# Editing a minibinder against CinA

The target was damage-inducible protein CinA from Alphaproteobacteria, possibly a single domain of it.

Target sequence: MTTNADDLIEHLTETGKTLCTVESCTGGLVFSTLTAVAGASAVLDRGFITYSNQAKQDMVGVTPETLARFGAVSQQTAAEMAKGGQKTAGTDLSVSLTGIAGPGGGTPDKPLGLVWISACSEDGRQITEHHQFSGDRQQIRQAACDAAIELLQKLSAG

Starting binder: MSEIEKELEKLKQELYNLFKELAYMMDKADKAGDYDLPYYKGQIAYYKEQIAKVDKAIAELEALQ

Structure prediction before any mutation:
Amino acid sequence: MTTNADDLIEHLTETGKTLCTVESCTGGLVFSTLTAVAGASAVLDRGFITYSNQAKQDMVGVTPETLARFGAVSQQTAAEMAKGGQKTAGTDLSVSLTGIAGPGGGTPDKPLGLVWISACSEDGRQITEHHQFSGDRQQIRQAACDAAIELLQKLSAG
Amino acid sequence: MSEIEKELEKLKQELYNLFKELAYMMDKADKAGDYDLPYYKGQIAYYKEQIAKVDKAIAELEALQ
């Protein structure tokens, strides 16, 4: 039985595409999940762990205006994280995640479990979506990881 | 480059730097305890005011072109 991670790596290998990740709340879980697949080194370039707001700016070029206006957990920040990671790493695909895994950090406007995920392709396509995940911190992080892999599958199929 | 274009470039760089300070102060405010929070809130208000002034100056120069 294969996983979505197995399928993604196989597809990207067959199509000759490279990938980077830009993670915040998942802390490297997406990249780690993908490296567990045999042969992943043909596809994976690097993972950026932009855990702080400063790291989002320094590593992948999220603008201070975006952070000041929209916060770290936002459509705009997720989109800039993915585009910045793609540009910096020079990969065909990128995926970014920023969200609130808890147990604290939620607000009425941005509740616990909110995660924005964005994926970019070298052909200029970009999909940015959000999820409202349930569960404890580990469950939210795992669900976000699964959603990011599914988004990459969706983007890479087209 | 015209004198207006040179001033716009300078103001846009200043605006970028002000947003950098604002983002830093907002991050600090999120992490602050009770004793430090009023200071960071004051800094946030200050930088928002400065940003508004620079935005206005930029808009006025752009209207001249």
């Amino acid at each position: 039985m294969t996983t979505n991670a197995d399928d993604l790596i196989e597809h990207l290998t067959e199509t000759g595409k490279t990938l980077c990740t830009v993670e915040s709340c998942t802390g490297g879980l997406v990249f780690s999940t993908l490296t567990a697949v045999a042969g992943a080194s043909a596809v994976l370039d690097r993972g950026f762990i932009t855990y702080s707001n400063q790291a989002k700016q320094d590593m992948v070029g999220v603008t201070p205006e975006t952070l000041a206006r929209f916060g770290a957990v936002s459509q705009q920040t997720a989109a800039e994280m993915a585009k910045g990671g793609q540009k910096t790493a020079g990969t065909d695909l990128s995926v970014s995640l920023t969200g609130i895994a808890g147990p604290g950090g939620g607000t009425p406007d941005k509740p616990l479990g909110l995660v924005w995920i964005s994926a970019c392709s070298e052909d200029g396509r970009q999909i940015t979506e959000h999820h409202q995940f349930s569960g404890d911190r580990q469950q939210i992080r795992q669900a976000a990881c699964d959603a990011a892999i599914e988004l990459l599958q969706k983007l890479s199929a087209g | 480059m015209s004198e207006i274009e040179k001033e716009l470039e300078k103001l846009k760089q200043e605006l970028y730097n002000l947003f950098k300070e604002l983002a830093y102060m907002m991050d600090k405010a999120d992490k602050a305890g009770d004793y430090d929070l009023p200071y960071y809130k004051g800094q946030i208000a200050y930088y928002k005011e400065q940003i508004a002034k620079v935005d206005k100056a930029i808009a006025e120069l752009e209207a001249l072109q």

All structures here were generated by a model, and the effects on binding were predicted from them rather than measured.

## Along binder helix 1

In the first design, the N17G edit decreased the binder's predicted affinity. Neither side chain made steady contact with the target. Glycine is a poor helix former, so the cost may have come from a less stable helix 1.

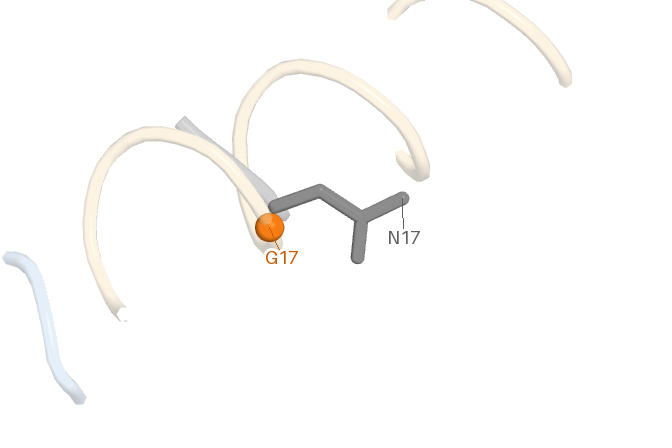
N17G, with no target residue close enough to draw; close-ups show the old side chain in gray, the new one in orange and target residues in blue. These views use one predicted model apiece and draw its polar contacts as dashes; the text follows the consensus of the predictions, so the two can differ.

With Y16V, modelled binding got much worse. Y16 had rested against target P64, and with valine the binder could not be placed reliably. Aromatic rings stack well on proline, and a short, branched valine probably could not supply the same surface.

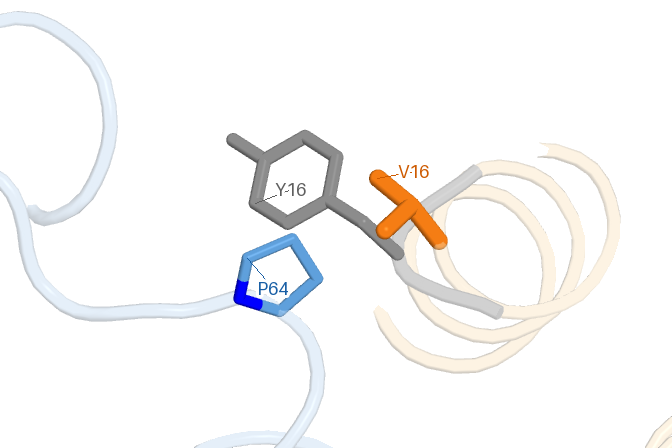
Y16V beside target P64.

D27H sent predicted binding far below the running best, still the starting binder. D27 had only grazed target N53, yet histidine left the binding mode uncertain. So light a contact does not explain the loss, though the ring's bulk or the missing negative charge may have mattered.

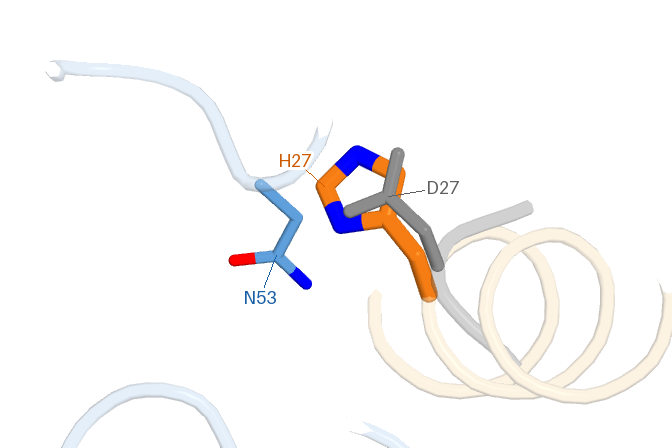
D27H beside target N53.

For A23V, the model expected binding to rise sharply. Alanine had hardly reached target P64, L67 and A68, whereas valine packed against all three, and binder D27 settled against target N53. The two added methyl groups likely filled spare room in a hydrophobic patch. This design became the running best.

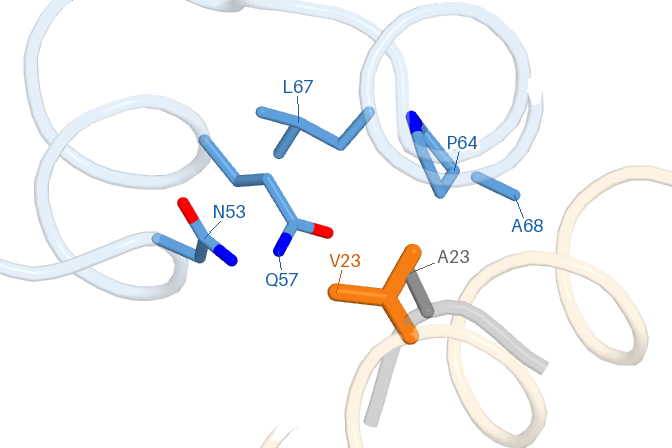
A23V among target N53, Q57, P64, L67 and A68.

E21A was expected to leave binding about as it was. Neither residue engaged the target steadily, and alanine suits a helix, so there was presumably little to gain or lose. The edit was not kept.

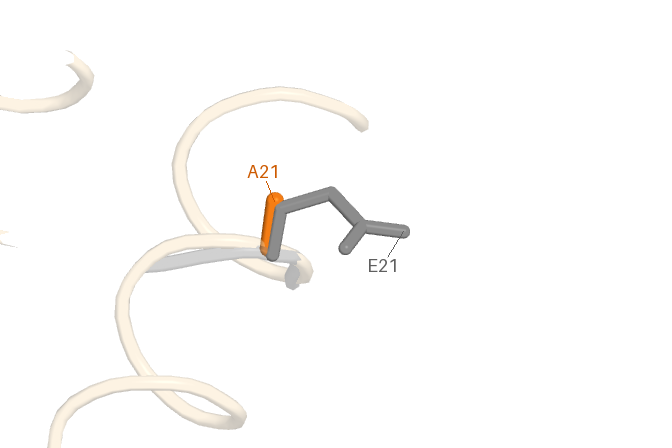
E21A, with no target residue close enough to draw.

## Binder positions 19 and 23

The F19L variant had lower predicted affinity than the running best. F19 had lain across target P64, E65 and A68. Leucine kept those partners and added target R69, while binder D27 gained a hydrogen bond to the backbone of target Q54 and binder M26 left target A68. Touching more residues did not make a better design, perhaps because leucine fitted less closely than the flat ring.

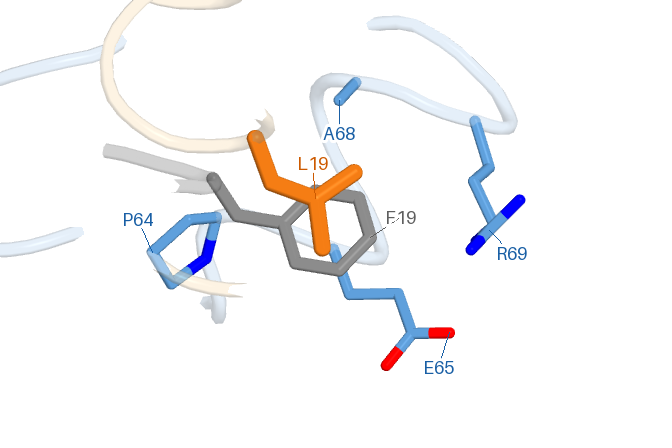
F19L against target P64, E65, A68 and R69.

The V23W edit greatly decreased predicted affinity. Tryptophan kept target L67 but gave up P64 and A68, reaching instead toward the polar N53, Q54 and Q57. Binder F19 traded target A68 for R69, and binder D27 lost its packing and hydrogen bond with target N53. The indole was probably too large for the space valine had filled.

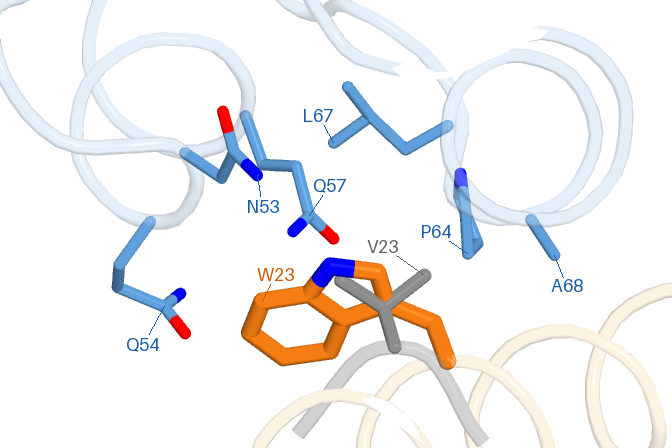
V23W among target N53, Q54, Q57, P64, L67 and A68.

When it came to F19S, modelled binding stayed roughly where it was. Serine still touched target P64 and E65, but both it and binder M26 lost target A68. Binder L15 and Y16 now packed against target E65, which may have compensated for the missing ring. The running best kept F19.

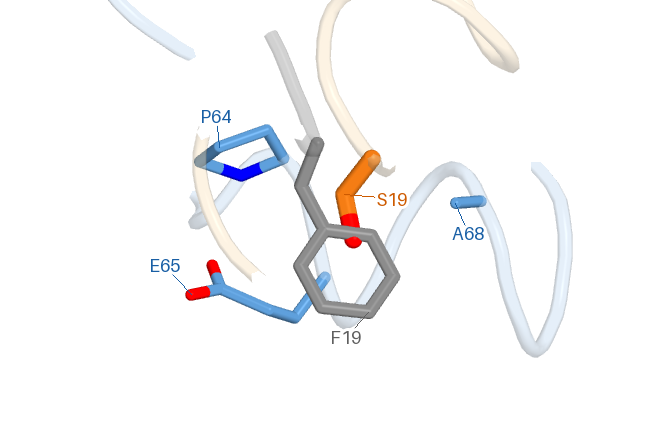
F19S near target P64, E65 and A68.

F19K brought predicted binding far down. Phenylalanine's packing on target P64, E65 and A68 gave way to a complex the model could not settle on. Lysine might seem a good partner for target E65, but its flexible, charged side chain may have suited the nonpolar P64 and A68 poorly.

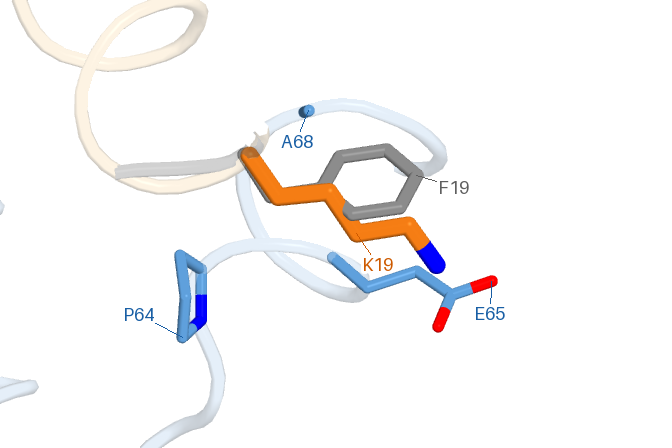
F19K laid onto the earlier design's pose, near target P64, E65 and A68.

For F19N, the model expected a steep fall in binding. Like serine, asparagine kept target P64 and E65 and lost A68, but this time no neighboring binder residues added contacts. That difference, or the cost of partly burying a polar amide, could explain why the two fared so differently.

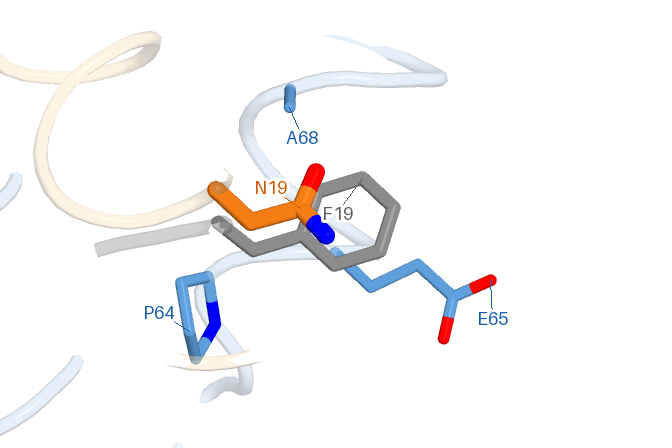
F19N near target P64, E65 and A68.

## Binder positions 26 to 31

D27N was expected to have little effect on binding. Asparagine packed against target N53 and hydrogen-bonded to it, just as aspartate had, suggesting that this contact did not need a charge. Elsewhere, binder F19 gained target R69 and binder M26 lost target A68. D27 was retained.

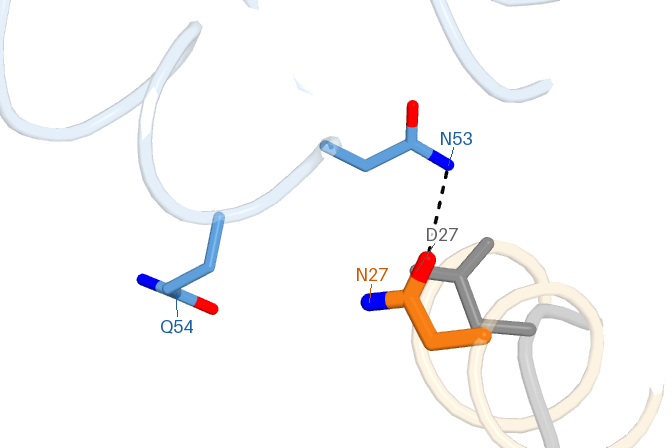
D27N near target N53 and Q54.

The M26D variant was similar to the running best in predicted affinity. Methionine's contact with target A68 was replaced by a glancing approach to target N53, and binder F19 picked up target R69. The methionine contact therefore seemed dispensable, though the edit was not carried forward.

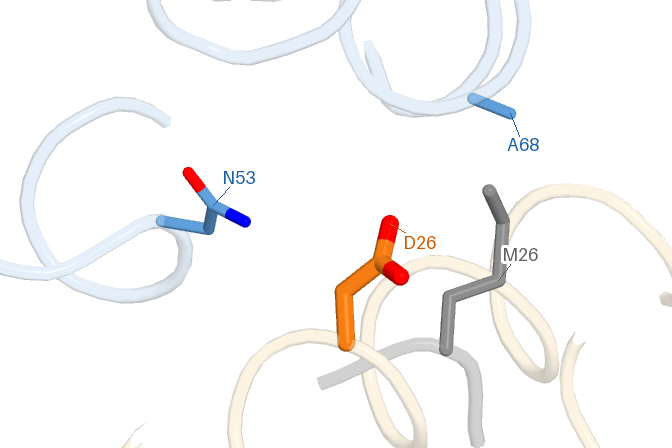
M26D near target N53 and A68.

The K31M edit increased predicted affinity, although neither residue held a steady contact with the target. Binder D27 gained packing against target S52 and a hydrogen bond to the backbone of target N53, while binder F19 reached target R69 and binder M26 left target A68. The effect appeared indirect: removing a positive charge about one helical turn from D27 may have freed the aspartate to face the target. The running best now carried A23V and K31M.

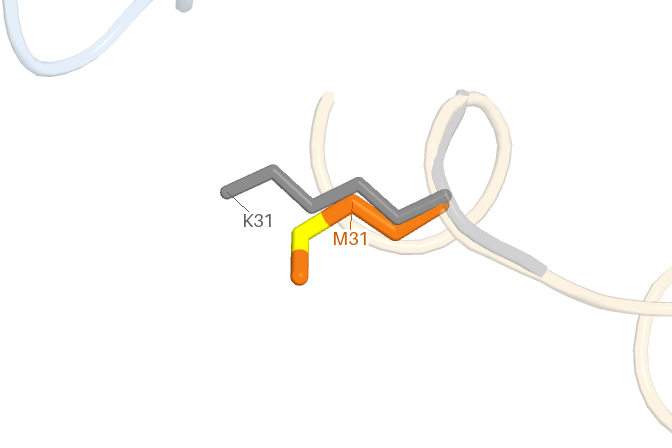
K31M, with the old binder laid onto the new pose and no target residue close enough to draw.

## The target surface from S52 to R69

With F19Y, modelled binding got worse. Tyrosine kept target P64, E65 and A68 but lost R69. Binder M26 regained target A68, yet binder D27 lost target S52 and its hydrogen bonds to the backbone of N53 and Q54. Accommodating the added hydroxyl may have shifted the helix enough to disturb contacts two turns away.

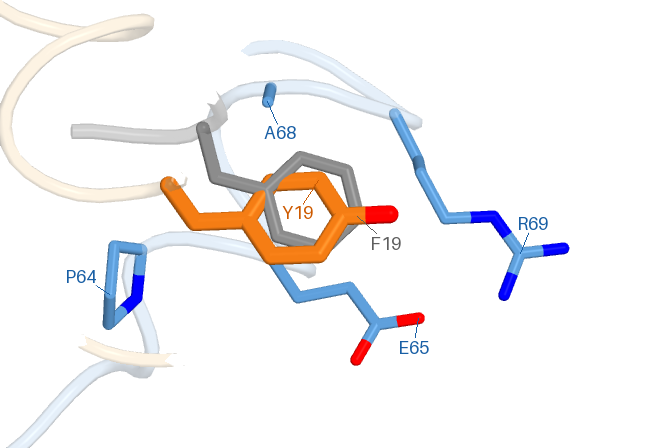
F19Y against target P64, E65, A68 and R69.

V23F put predicted binding far below the running best. Valine had nestled among target N53, P64, L67 and A68, whereas phenylalanine yielded no dependable placement of the binder. Together with the alanine and tryptophan results, this suggested a site with room for a small hydrophobic side chain but not an aromatic ring.

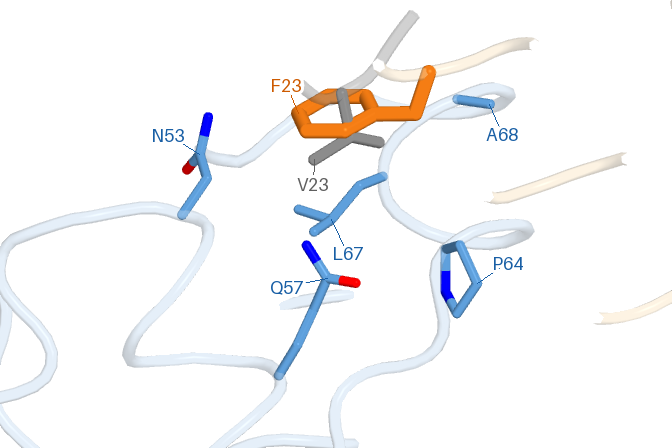
V23F among target N53, Q57, P64, L67 and A68.

For D55K, on binder helix 2, the model expected binding to fall. Aspartate's salt bridge with target R69 was exchanged for one between lysine and target E65. Binder M26 regained target A68, but F19 lost target R69, and D27 lost target S52 and its bond to the N53 backbone. The two salt bridges were apparently not interchangeable, perhaps because the original supported the surrounding contacts.

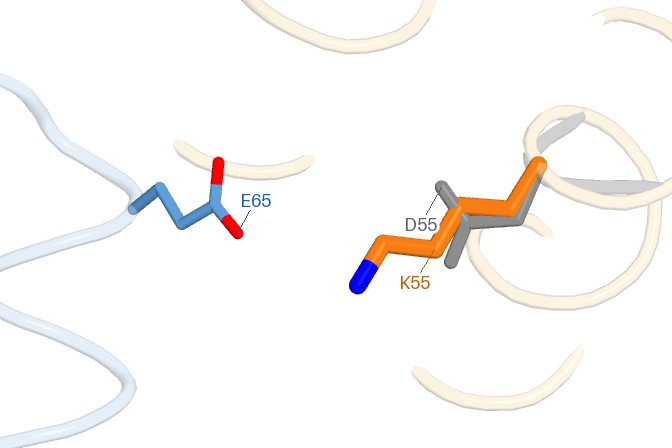
D55K near target E65, with the old binder laid onto the new pose.

F19R was expected to weaken binding. Arginine still lay along target P64, E65 and A68, but it brought a positive charge close to target R69. Binder D55 lost its salt bridge with that residue, and binder V23 lost target P64. Repulsion between the two arginines was a plausible cause.

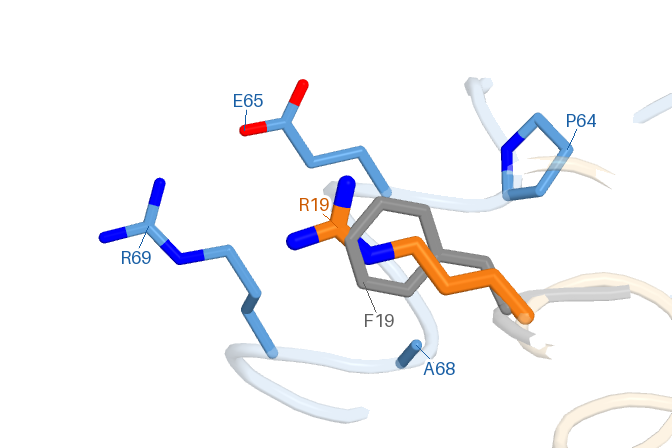
F19R near target P64, E65, A68 and R69.

D27N, tried again with M31 in place, gave much lower predicted affinity than the running best. Asparagine kept the packing and one hydrogen bond with target N53, but lost target S52 and the bonds to the backbone of N53 and Q54. A carboxylate can accept hydrogen bonds from backbone NH groups through both oxygens, while an amide has only one oxygen to offer. The once neutral edit probably became costly because D27 now did more at the interface.

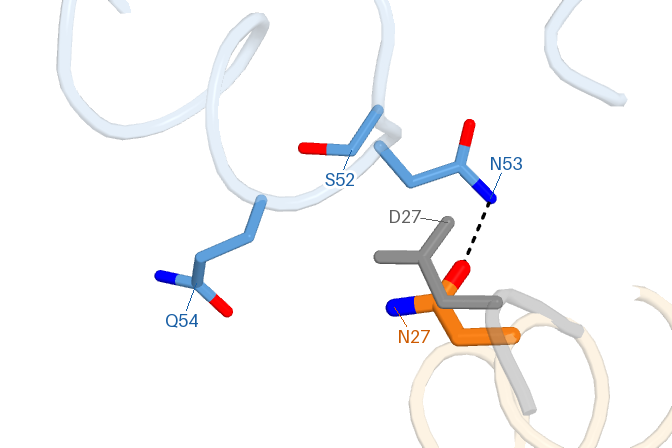
D27N near target S52, N53 and Q54.

The L15D edit decreased predicted affinity. Leucine had only brushed target R69, and aspartate ended up near the like charge of target E65 instead of pairing with the arginine. Binder F19 lost target R69, D27 lost target S52 and its bond to the N53 backbone, and M26 regained target A68. Repulsion at the edge may have nudged the whole helix.

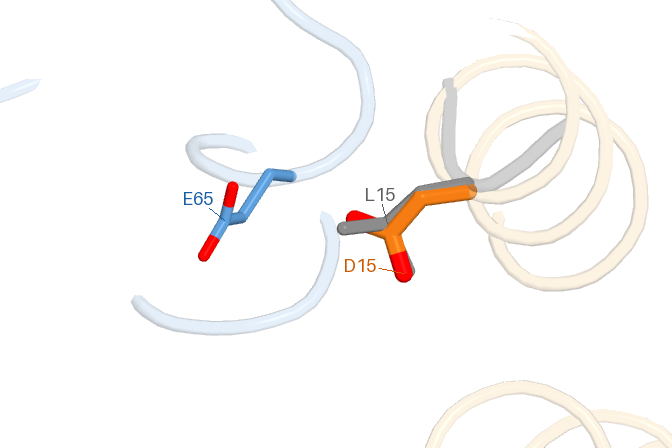
L15D near target E65, with the old binder laid onto the new pose.

## The interface as a whole

The best design overall carried A23V and K31M. It was predicted to bind far better than the starting binder, and its interface was modelled with confidence.

Final binder: MSEIEKELEKLKQELYNLFKELVYMMDKADMAGDYDLPYYKGQIAYYKEQIAKVDKAIAELEALQ

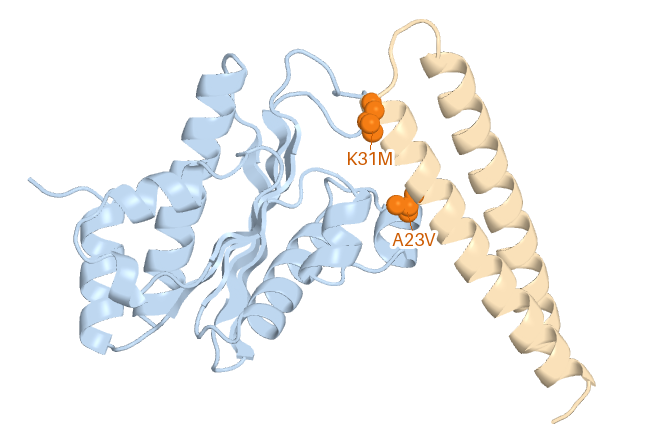
The final complex, with the target in pale blue, the binder in pale orange and the side chains that differ from the start as orange spheres.

The predictions favor a binder helix that covers the target's nonpolar P64, L67 and A68. Binder position 23 calls for a small hydrophobic side chain, with valine far ahead of alanine and the aromatics tried. Y16 and K20 rest on target P64, and L22 on target A68, although of these only Y16 was tested. Phenylalanine is favored at position 19, spanning target P64, E65, A68 and R69, and only serine matched it.

Around that patch, the predictions favor two binder aspartates: D27, hydrogen-bonded to target N53 and the backbone of N53 and Q54, and D55, paired with target R69. Methionine is preferred to lysine at position 31, apparently for its indirect effect on D27, while positions 21 and 26 tolerated the edits tried. The modelled results argue against valine at 16, glycine at 17, bulky rings at 23, replacing D27, a positive charge at 19 or 55, and a negative charge at 15 beside target E65.